How does a small protein grip a surface where arginines, lysines and acidic side chains crowd around a few hydrophobic ones? That is the problem facing a 70-residue minibinder at a mostly helical site on bL17, a protein of the bacterial large ribosomal subunit. All structures and binding outcomes here are computed predictions, not experimental measurements.

Target sequence: MRHSKKRNKLSRTASHRESLLSNLSKQLIEHERIKTSQAKAKAVKPEVEQLITLAKRGDLHARRQALATLHNDKFIVHKLFDEVAPRYATRPGGYTRIIKLGPRRSDSTEMVYLELV

Starting binder: GEEPLSEEEEERLRQEIIASMKIYHKMAFPRMLREAAEANGGEGEATPEQEAAIRELLESLLSAGIAKLQ

Backbone model:
Amino acid sequence: MRHSKKRNKLSRTASHRESLLSNLSKQLIEHERIKTSQAKAKAVKPEVEQLITLAKRGDLHARRQALATLHNDKFIVHKLFDEVAPRYATRPGGYTRIIKLGPRRSDSTEMVYLELV
Amino acid sequence: GEEPLSEEEEERLRQEIIASMKIYHKMAFPRMLREAAEANGGEGEATPEQEAAIRELLESLLSAGIAKLQ
Repeated sequence: MRHSKKRNKLSRTASHRESLLSNLSKQLIEHERIKTSQAKAKAVKPEVEQLITLAKRGDLHARRQALATLHNDKFIVHKLFDEVAPRYATRPGGYTRIIKLGPRRSDSTEMVYLELV
Repeated sequence: GEEPLSEEEEERLRQEIIASMKIYHKMAFPRMLREAAEANGGEGEATPEQEAAIRELLESLLSAGIAKLQ
């Protein structure tokens, strides 16, 4: 772990990370099961679960907020609000699960499936 | 962006979302029919009963979604 006074590099890295997590969230909502590293899945899981909770409200404010988070991707927002969230109307939480697949051959990264319950 | 919208802007956005939602539901219908046909073991197509149930479900979801926007 490196500590540095050069904070501008961390700002660009944080923006790239936010974009990566948003893209993974969209992939999970669209495909309902994705294969990714364990680290990415653990980062994405609370984000997607928060989006599903937001979508269960279904009001105008919730849709504005989801559109902003998902970079105005209307197709993903419609799937989230109109198909995915209704499945969980009576479930209070726990909308995703992580299934461990073990290390991948190339670099031993722990791989998982992240999927909608 | 959480800037307040005027009532006119909110209504315009609400109507845009409803119009887009109707298009999305029309696109979802054939996909759900294919999923039902696959669940039948791959022979033939969705049954008339499955088609009616999917149509009713999509109408119900659309109606509920519009109501939440009011």

Each step alters the incumbent, the best design so far. Swapped residues belong to the binder, and the partners they touch belong to the target.

Binder Lys68 hydrogen-bonds to the backbone of target Lys56 and rests on Gly58, while Leu69 meets Leu60. Would swapping Lys68 to Tyr and Leu69 to Ser be preferred?

No, predicted binding is far worse, and no reliable pose emerges. Losing the lysine's amine, the leucine's hydrophobic bulk or both may unfasten the end of the binder's second helix.

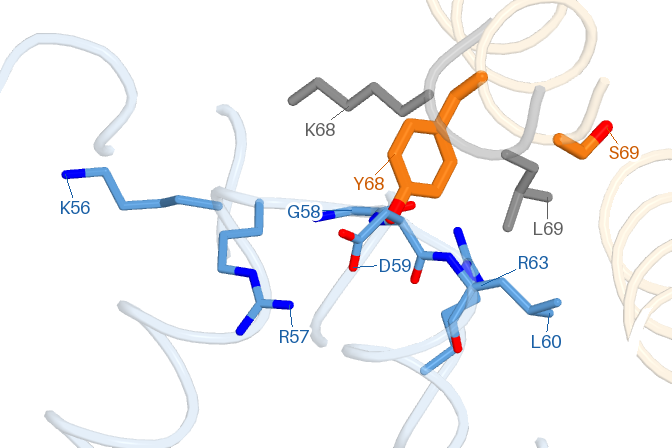
Lys68 to Tyr and Leu69 to Ser are overlaid on the earlier pose, with old side chains gray, new ones orange, and target residues including Lys56, Gly58 and Leu60 blue. Here and below, any dashes link polar atoms that lie close in one sampled model; some don't hold up in repeat predictions, and the text doesn't count them.

Tyr24, in the first helix, lies against target Phe75, His78, Lys79 and Glu83, hydrogen-bonding to the last. Is Tyr24 to Gln, with Leu69 to Glu beside target Leu60, better, worse or the same?

Far worse in the prediction, with no dependable placement. Glutamine lacks the broad ring and glutamate brings charge to a hydrophobic contact, so either could be responsible.

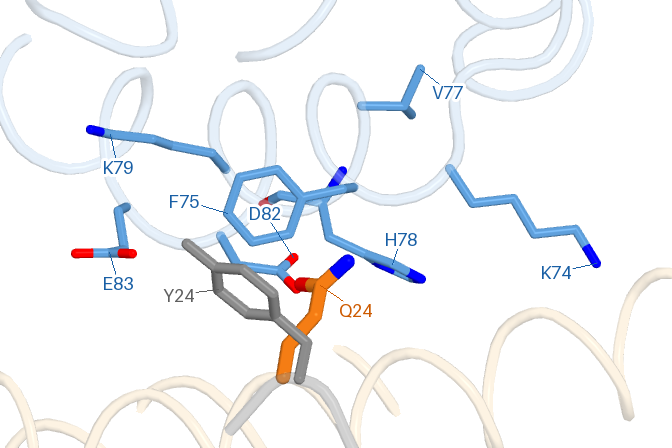
Tyr24 to Gln is overlaid on the earlier pose near target Phe75, His78, Lys79 and Glu83.

Gly1 has no lasting partner, and Ala28 only grazes target Glu83. Does swapping Gly1 to Ala and Ala28 to Leu gain or lose affinity?

Neither; predicted affinity is about the same, and the incumbent stays. Ala1 remains free and Leu28 still just grazes Glu83, although binder Tyr24 stops packing against that glutamate. Both swapped positions seem peripheral.

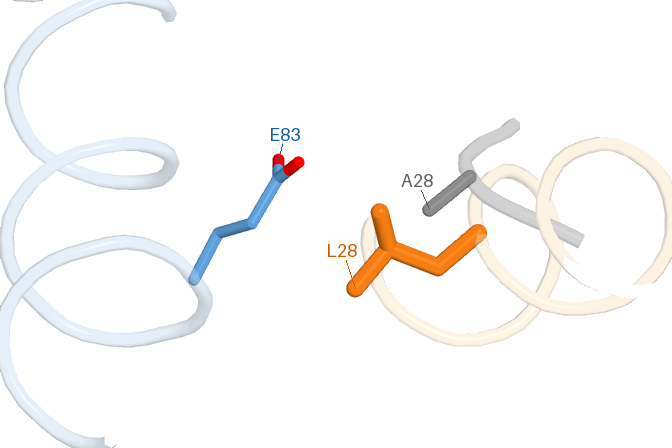
Ala28 to Leu is shown with target Glu83.

Ser20 nestles against target His78 and hydrogen-bonds to it. Would Ser20 to Met be preferred, together with Lys68 to Arg at the contact with target Lys56 and Gly58?

No, the incumbent is predicted to bind far better. Met20 touches Lys74 and His78 and Arg68 keeps Gly58, but their predecessors' hydrogen bonds vanish. Binder Tyr24 and His25 also lose packing on target Glu83 and Asp82. Larger side chains may spoil closely fitted polar contacts.

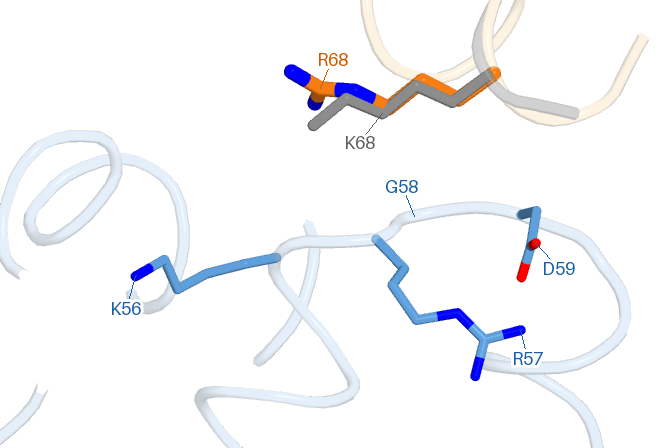
Lys68 to Arg is shown beside target Lys56 through Asp59.

Leu5, in the opening loop, leans on target Arg64, and Glu10 on Leu60. Is swapping Leu5 to Thr and Glu10 to Phe better, worse or the same?

Worse, as modelled. Phe10 still meets Leu60, but Thr5 has no stable contact. Binder Glu3 loses its backbone hydrogen bond to Arg64, and binder Leu69 leaves Leu60. Threonine may be too short to hold the loop against the arginine, though phenylalanine could contribute to the loss.

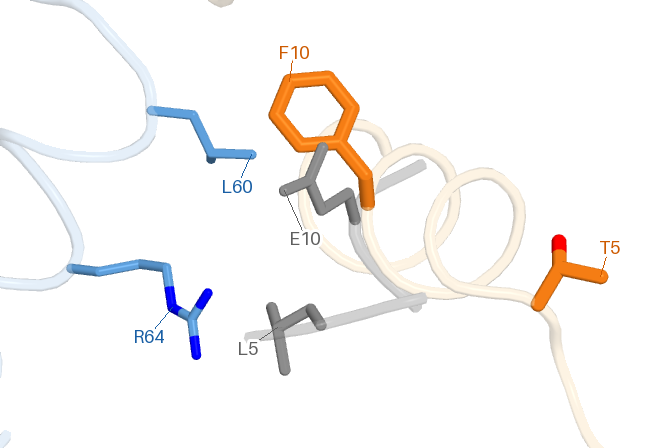
Glu10 to Phe and Leu5 to Thr are shown with target Leu60 and Arg64.

Leu61 sits on target Pro86, and Ser20 bonds to His78. Does swapping Ser20 to Met and Leu61 to Lys gain or lose affinity?

It loses a great deal of predicted affinity. Met20 contacts Lys74 instead of His78, while Lys61 leaves Pro86 and merely brushes Asp82 and Glu83. Binder Tyr24 and His25 lose packing too. Nearby acids apparently do not guarantee a lysine a salt bridge.

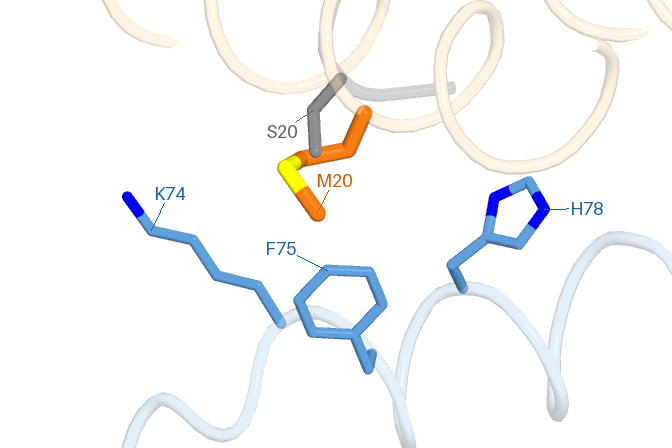
Ser20 to Met is shown with target Lys74, Phe75 and His78.

The backbone of Glu3 bonds to target Arg64, and Leu61 touches Pro86. Would swapping Glu3 to Pro and Leu61 to Asn be preferred?

Yes, it is predicted to bind better, and both swaps enter the incumbent. Asn61 keeps the Pro86 contact and adds a hydrogen bond to the backbone of target Asp82, while Pro3 only skims Arg64. The new bond is a plausible cause, but proline might also help by stiffening the loop.

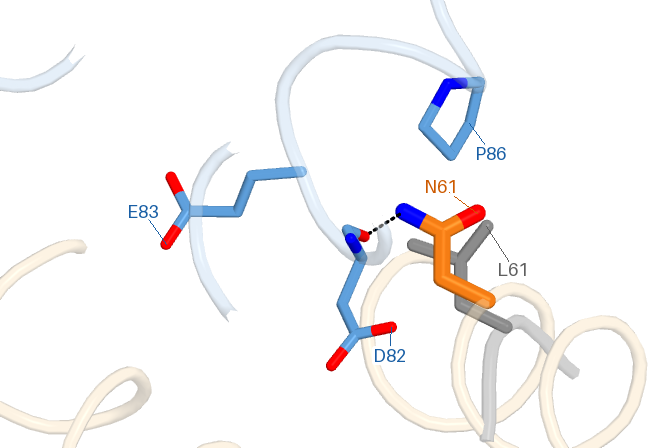
Leu61 to Asn is shown with target Asp82, Glu83 and Pro86.

Leu13 presses on target Leu60 and Arg64, and Ile17 on Arg63. Is swapping Leu13 to Gln and Ile17 to Glu better, worse or the same?

Far worse by prediction. The binder shifts, leaving Gln13 faintly touching target Lys40 and Glu17 target Leu20, while binder Leu5, Glu10 and Met21 lose contacts. This stretch probably needs nonpolar side chains, since even arginines offer hydrocarbon stems to pack against.

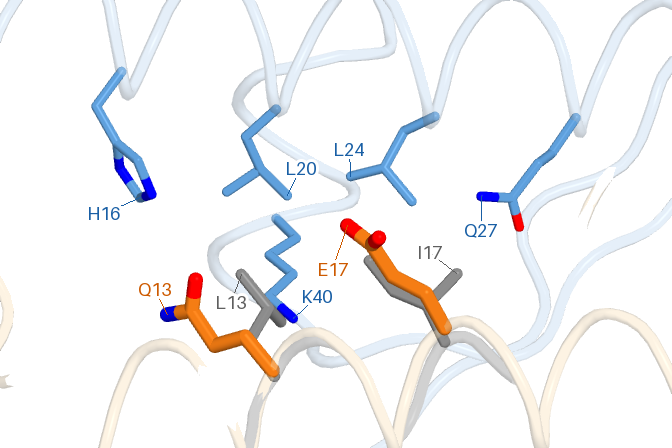
Ile17 to Glu and Leu13 to Gln are shown near target Leu20 and Lys40, with the old binder overlaid on the new pose.

Leu5 rests on target Arg64, and Met21 spans Arg63 and His78. Does swapping Leu5 to Gln and Met21 to His gain or lose affinity?

Computed affinity falls sharply. Gln5 finds no regular partner, His21 scarcely reaches His78 and Asp82, and binder His25 comes off Asp82. The likely cost is again the replacement of hydrophobic packing with polar groups.

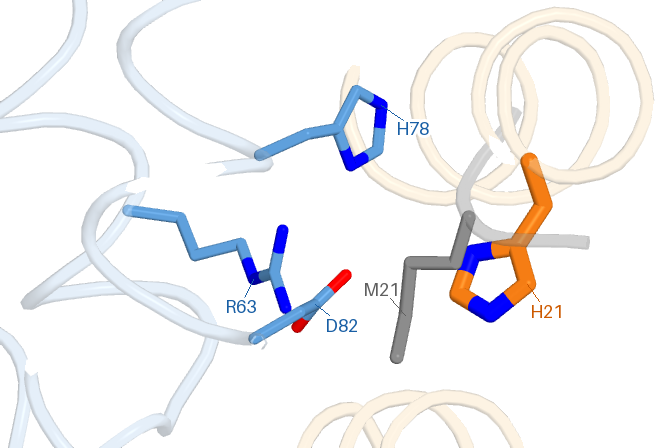
Met21 to His is shown with target Arg63, His78 and Asp82.

Tyr24 covers the target's Phe75 patch and bonds to Glu83; Arg31 forms a salt bridge with Glu83 but lies near the positive Lys79. Would swapping Tyr24 to Arg and Arg31 to Glu be preferred?

No, expected binding is far worse, and the pose becomes uncertain. Any relief of repulsion from Lys79 is probably outweighed by losing the ring, setting an acid against Glu83, or both.

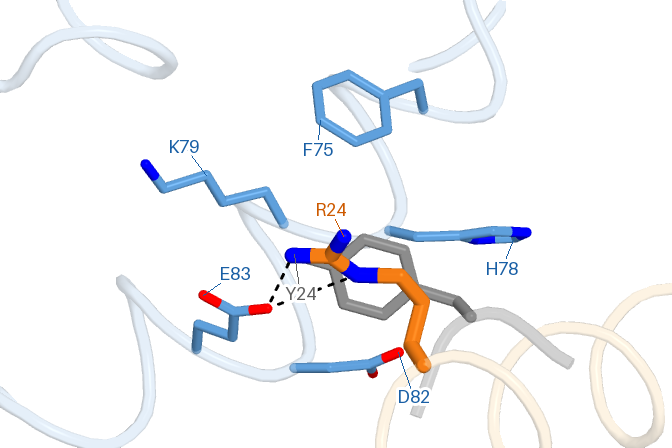
Tyr24 to Arg is shown with target Phe75, His78, Lys79 and Glu83.

Next to Tyr24 on that same patch, His25 touches target Asp82. Is swapping Tyr24 to Phe and His25 to Asn better, worse or the same?

About the same in the prediction, so neither swap is kept. Phe24 contacts Phe75, His78, Lys79 and Asp82 without bonding to Glu83, and Asn25 disengages. The ring seems to matter more than its hydroxyl or the neighboring histidine.

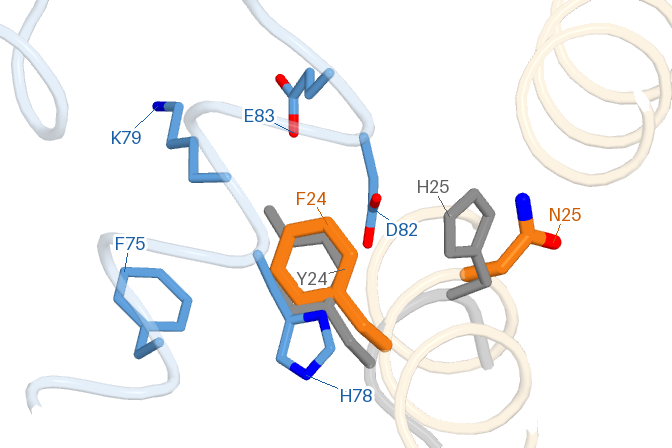
Tyr24 to Phe and His25 to Asn are shown with target Phe75, His78, Lys79, Asp82 and Glu83.

Glu2 hardly reaches target Arg64, while Leu13 lies on Leu60 and Arg64. Does swapping Glu2 to Leu and Leu13 to Phe gain or lose affinity?

It gains predicted affinity, and both swaps are carried forward. Leu2 settles on Arg64 and Ala68, Phe13 adds Leu67 to the old partners, and binder Arg14 now meets Leu60. Wider hydrophobic coverage probably helps, though neither swap can be credited alone.

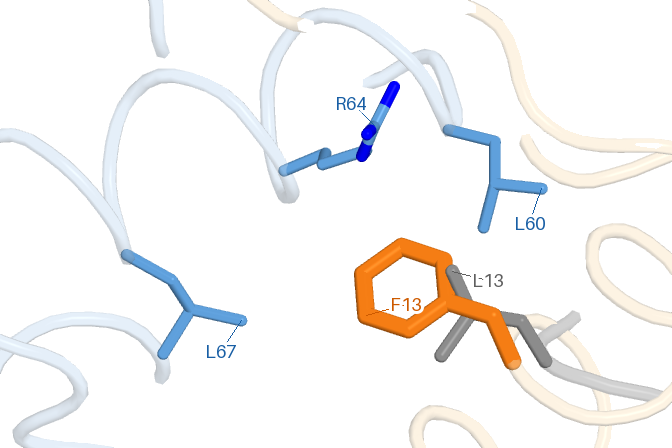
Leu13 to Phe is shown with target Leu60, Arg64 and Leu67.

Tyr24 contacts target Phe75, His78 and Lys79 and bonds to Glu83; Leu69 now touches Asp59, Leu60 and Arg63. Would swapping Tyr24 to Val and Leu69 to Val be preferred?

No, the incumbent is expected to bind far better. Val24 retains only His78, Val69 loses Arg63, and binder Ser20 loses its hydrogen bond. Hydrophobic character without enough reach appears insufficient.

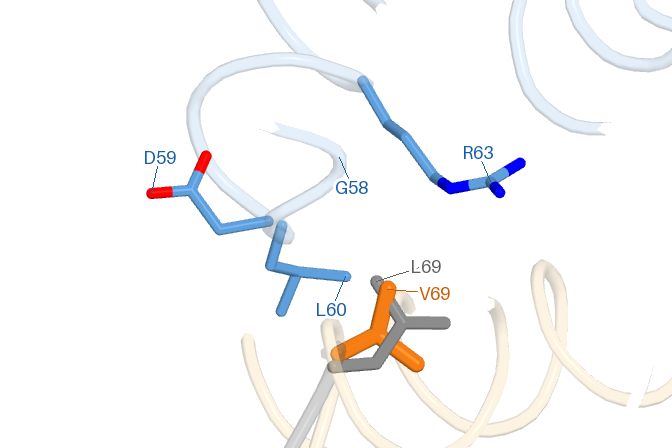
Leu69 to Val is shown with target Asp59, Leu60 and Arg63.

Gly1 remains unattached, and Ile17 rests on target Arg63. Is swapping Gly1 to Asp and Ile17 to Met better, worse or the same?

Much the same as computed, and the incumbent stays. Asp1 has no stable partner, while Met17 trades Arg63 for Leu67 and Lys74. The new packing may offset the old.

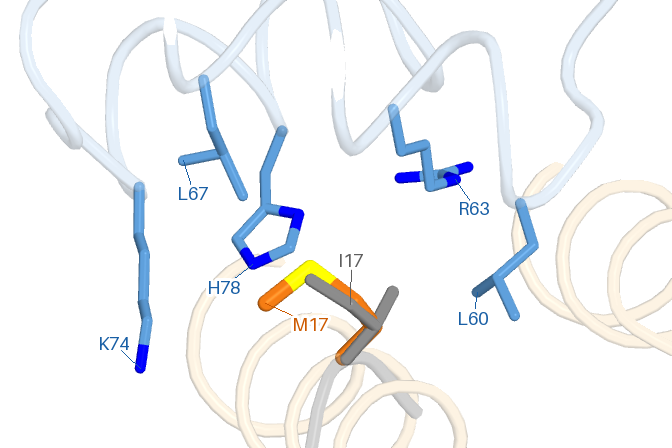
Ile17 to Met is shown with target Arg63, Leu67 and Lys74.

Leu2 covers target Arg64 and Ala68, and Met21 bridges Arg63 and His78. Does swapping Leu2 to Glu and Met21 to Gly gain or lose affinity?

It loses modelled affinity. Glu2 only brushes Arg64, and Gly21 offers a backbone hydrogen bond to His78 in place of packing. Binder Phe13 picks up Arg63, while Leu69 loses target Asp59. The new contacts seemingly cannot repay the missing hydrophobic surface.

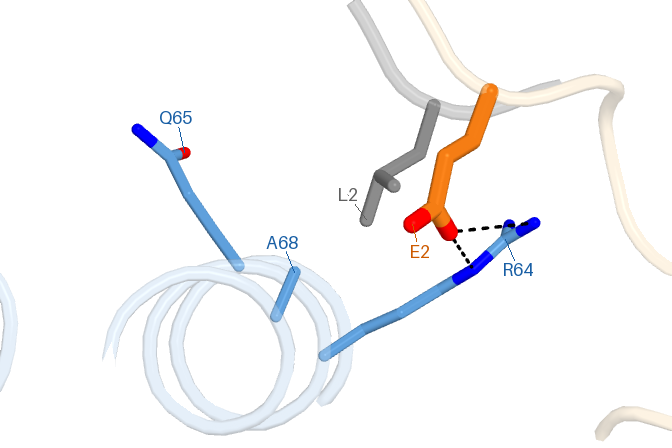
Leu2 to Glu is shown with target Arg64, Gln65 and Ala68.

In the incumbent, the backbone of Pro3 bonds to target Arg64, and Ser20 bonds to His78. Would swapping Pro3 to Glu and Ser20 to Met be preferred?

No, predicted binding is worse. Glu3 keeps the backbone bond, but Met20 touches His78 without bonding. Binder Ile17 and Tyr24 gain packing, while Leu2 loses target Ala68 and Met21 loses His78. Every variant with Met20 drops the serine's bond and fares poorly, which implicates that swap without isolating it.

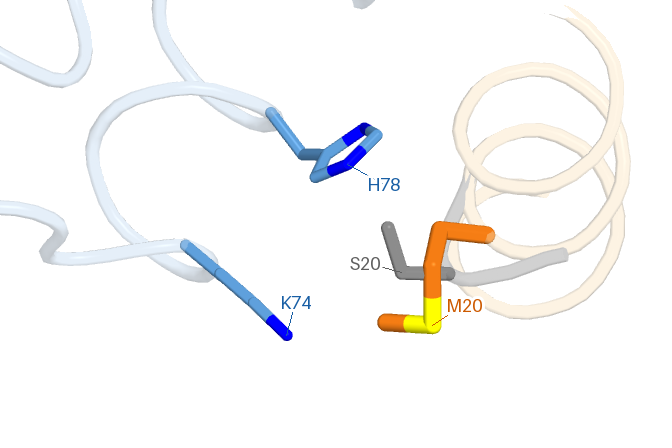
Ser20 to Met is shown with target Lys74 and His78.

Which design comes out best overall?

The one carrying Glu2 to Leu, Glu3 to Pro, Leu13 to Phe and Leu61 to Asn, which is predicted to bind far better than the start, with a confidently modelled interface.

Its sequence: GLPPLSEEEEERFRQEIIASMKIYHKMAFPRMLREAAEANGGEGEATPEQEAAIRELLESNLSAGIAKLQ

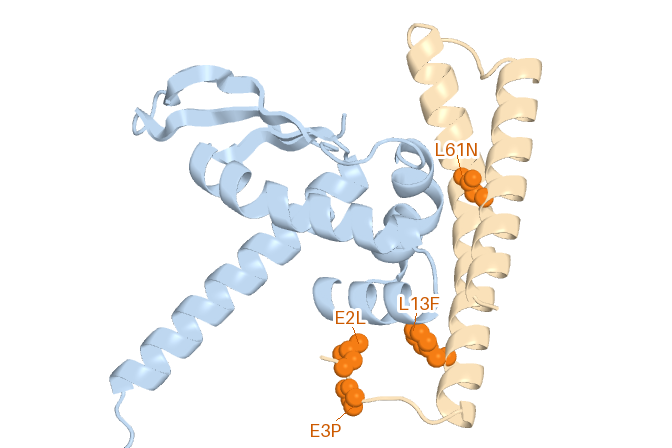
The final complex shows the target in pale blue, the binder in pale orange, and side chains changed from the start as orange spheres.

What does this target want from a binder?

The predictions favor generous hydrophobic cover over target Leu60, Arg63, Arg64, Leu67 and Ala68, supplied by binder Leu2, Leu5, Phe13, Met21, Leu69 and either isoleucine or methionine at position 17. They also favor an aromatic ring at binder position 24, against target Phe75, His78 and Lys79.

Around that packing, the favored design places specific polar links from binder to target: Ser20 to His78, Arg31 to Glu83, Asn61 to the Asp82 backbone, and Lys68 to the Lys56 backbone. Binder positions 1, 25 and 28 tolerate the changes tried.

Because the swaps come in pairs, each assignment is an inference. Still, the predictions argue against shrinking the hydrophobic anchors or making them polar, removing the ring at 24, putting methionine at 20, and giving up the salt bridge at 31 or the lysine at 68.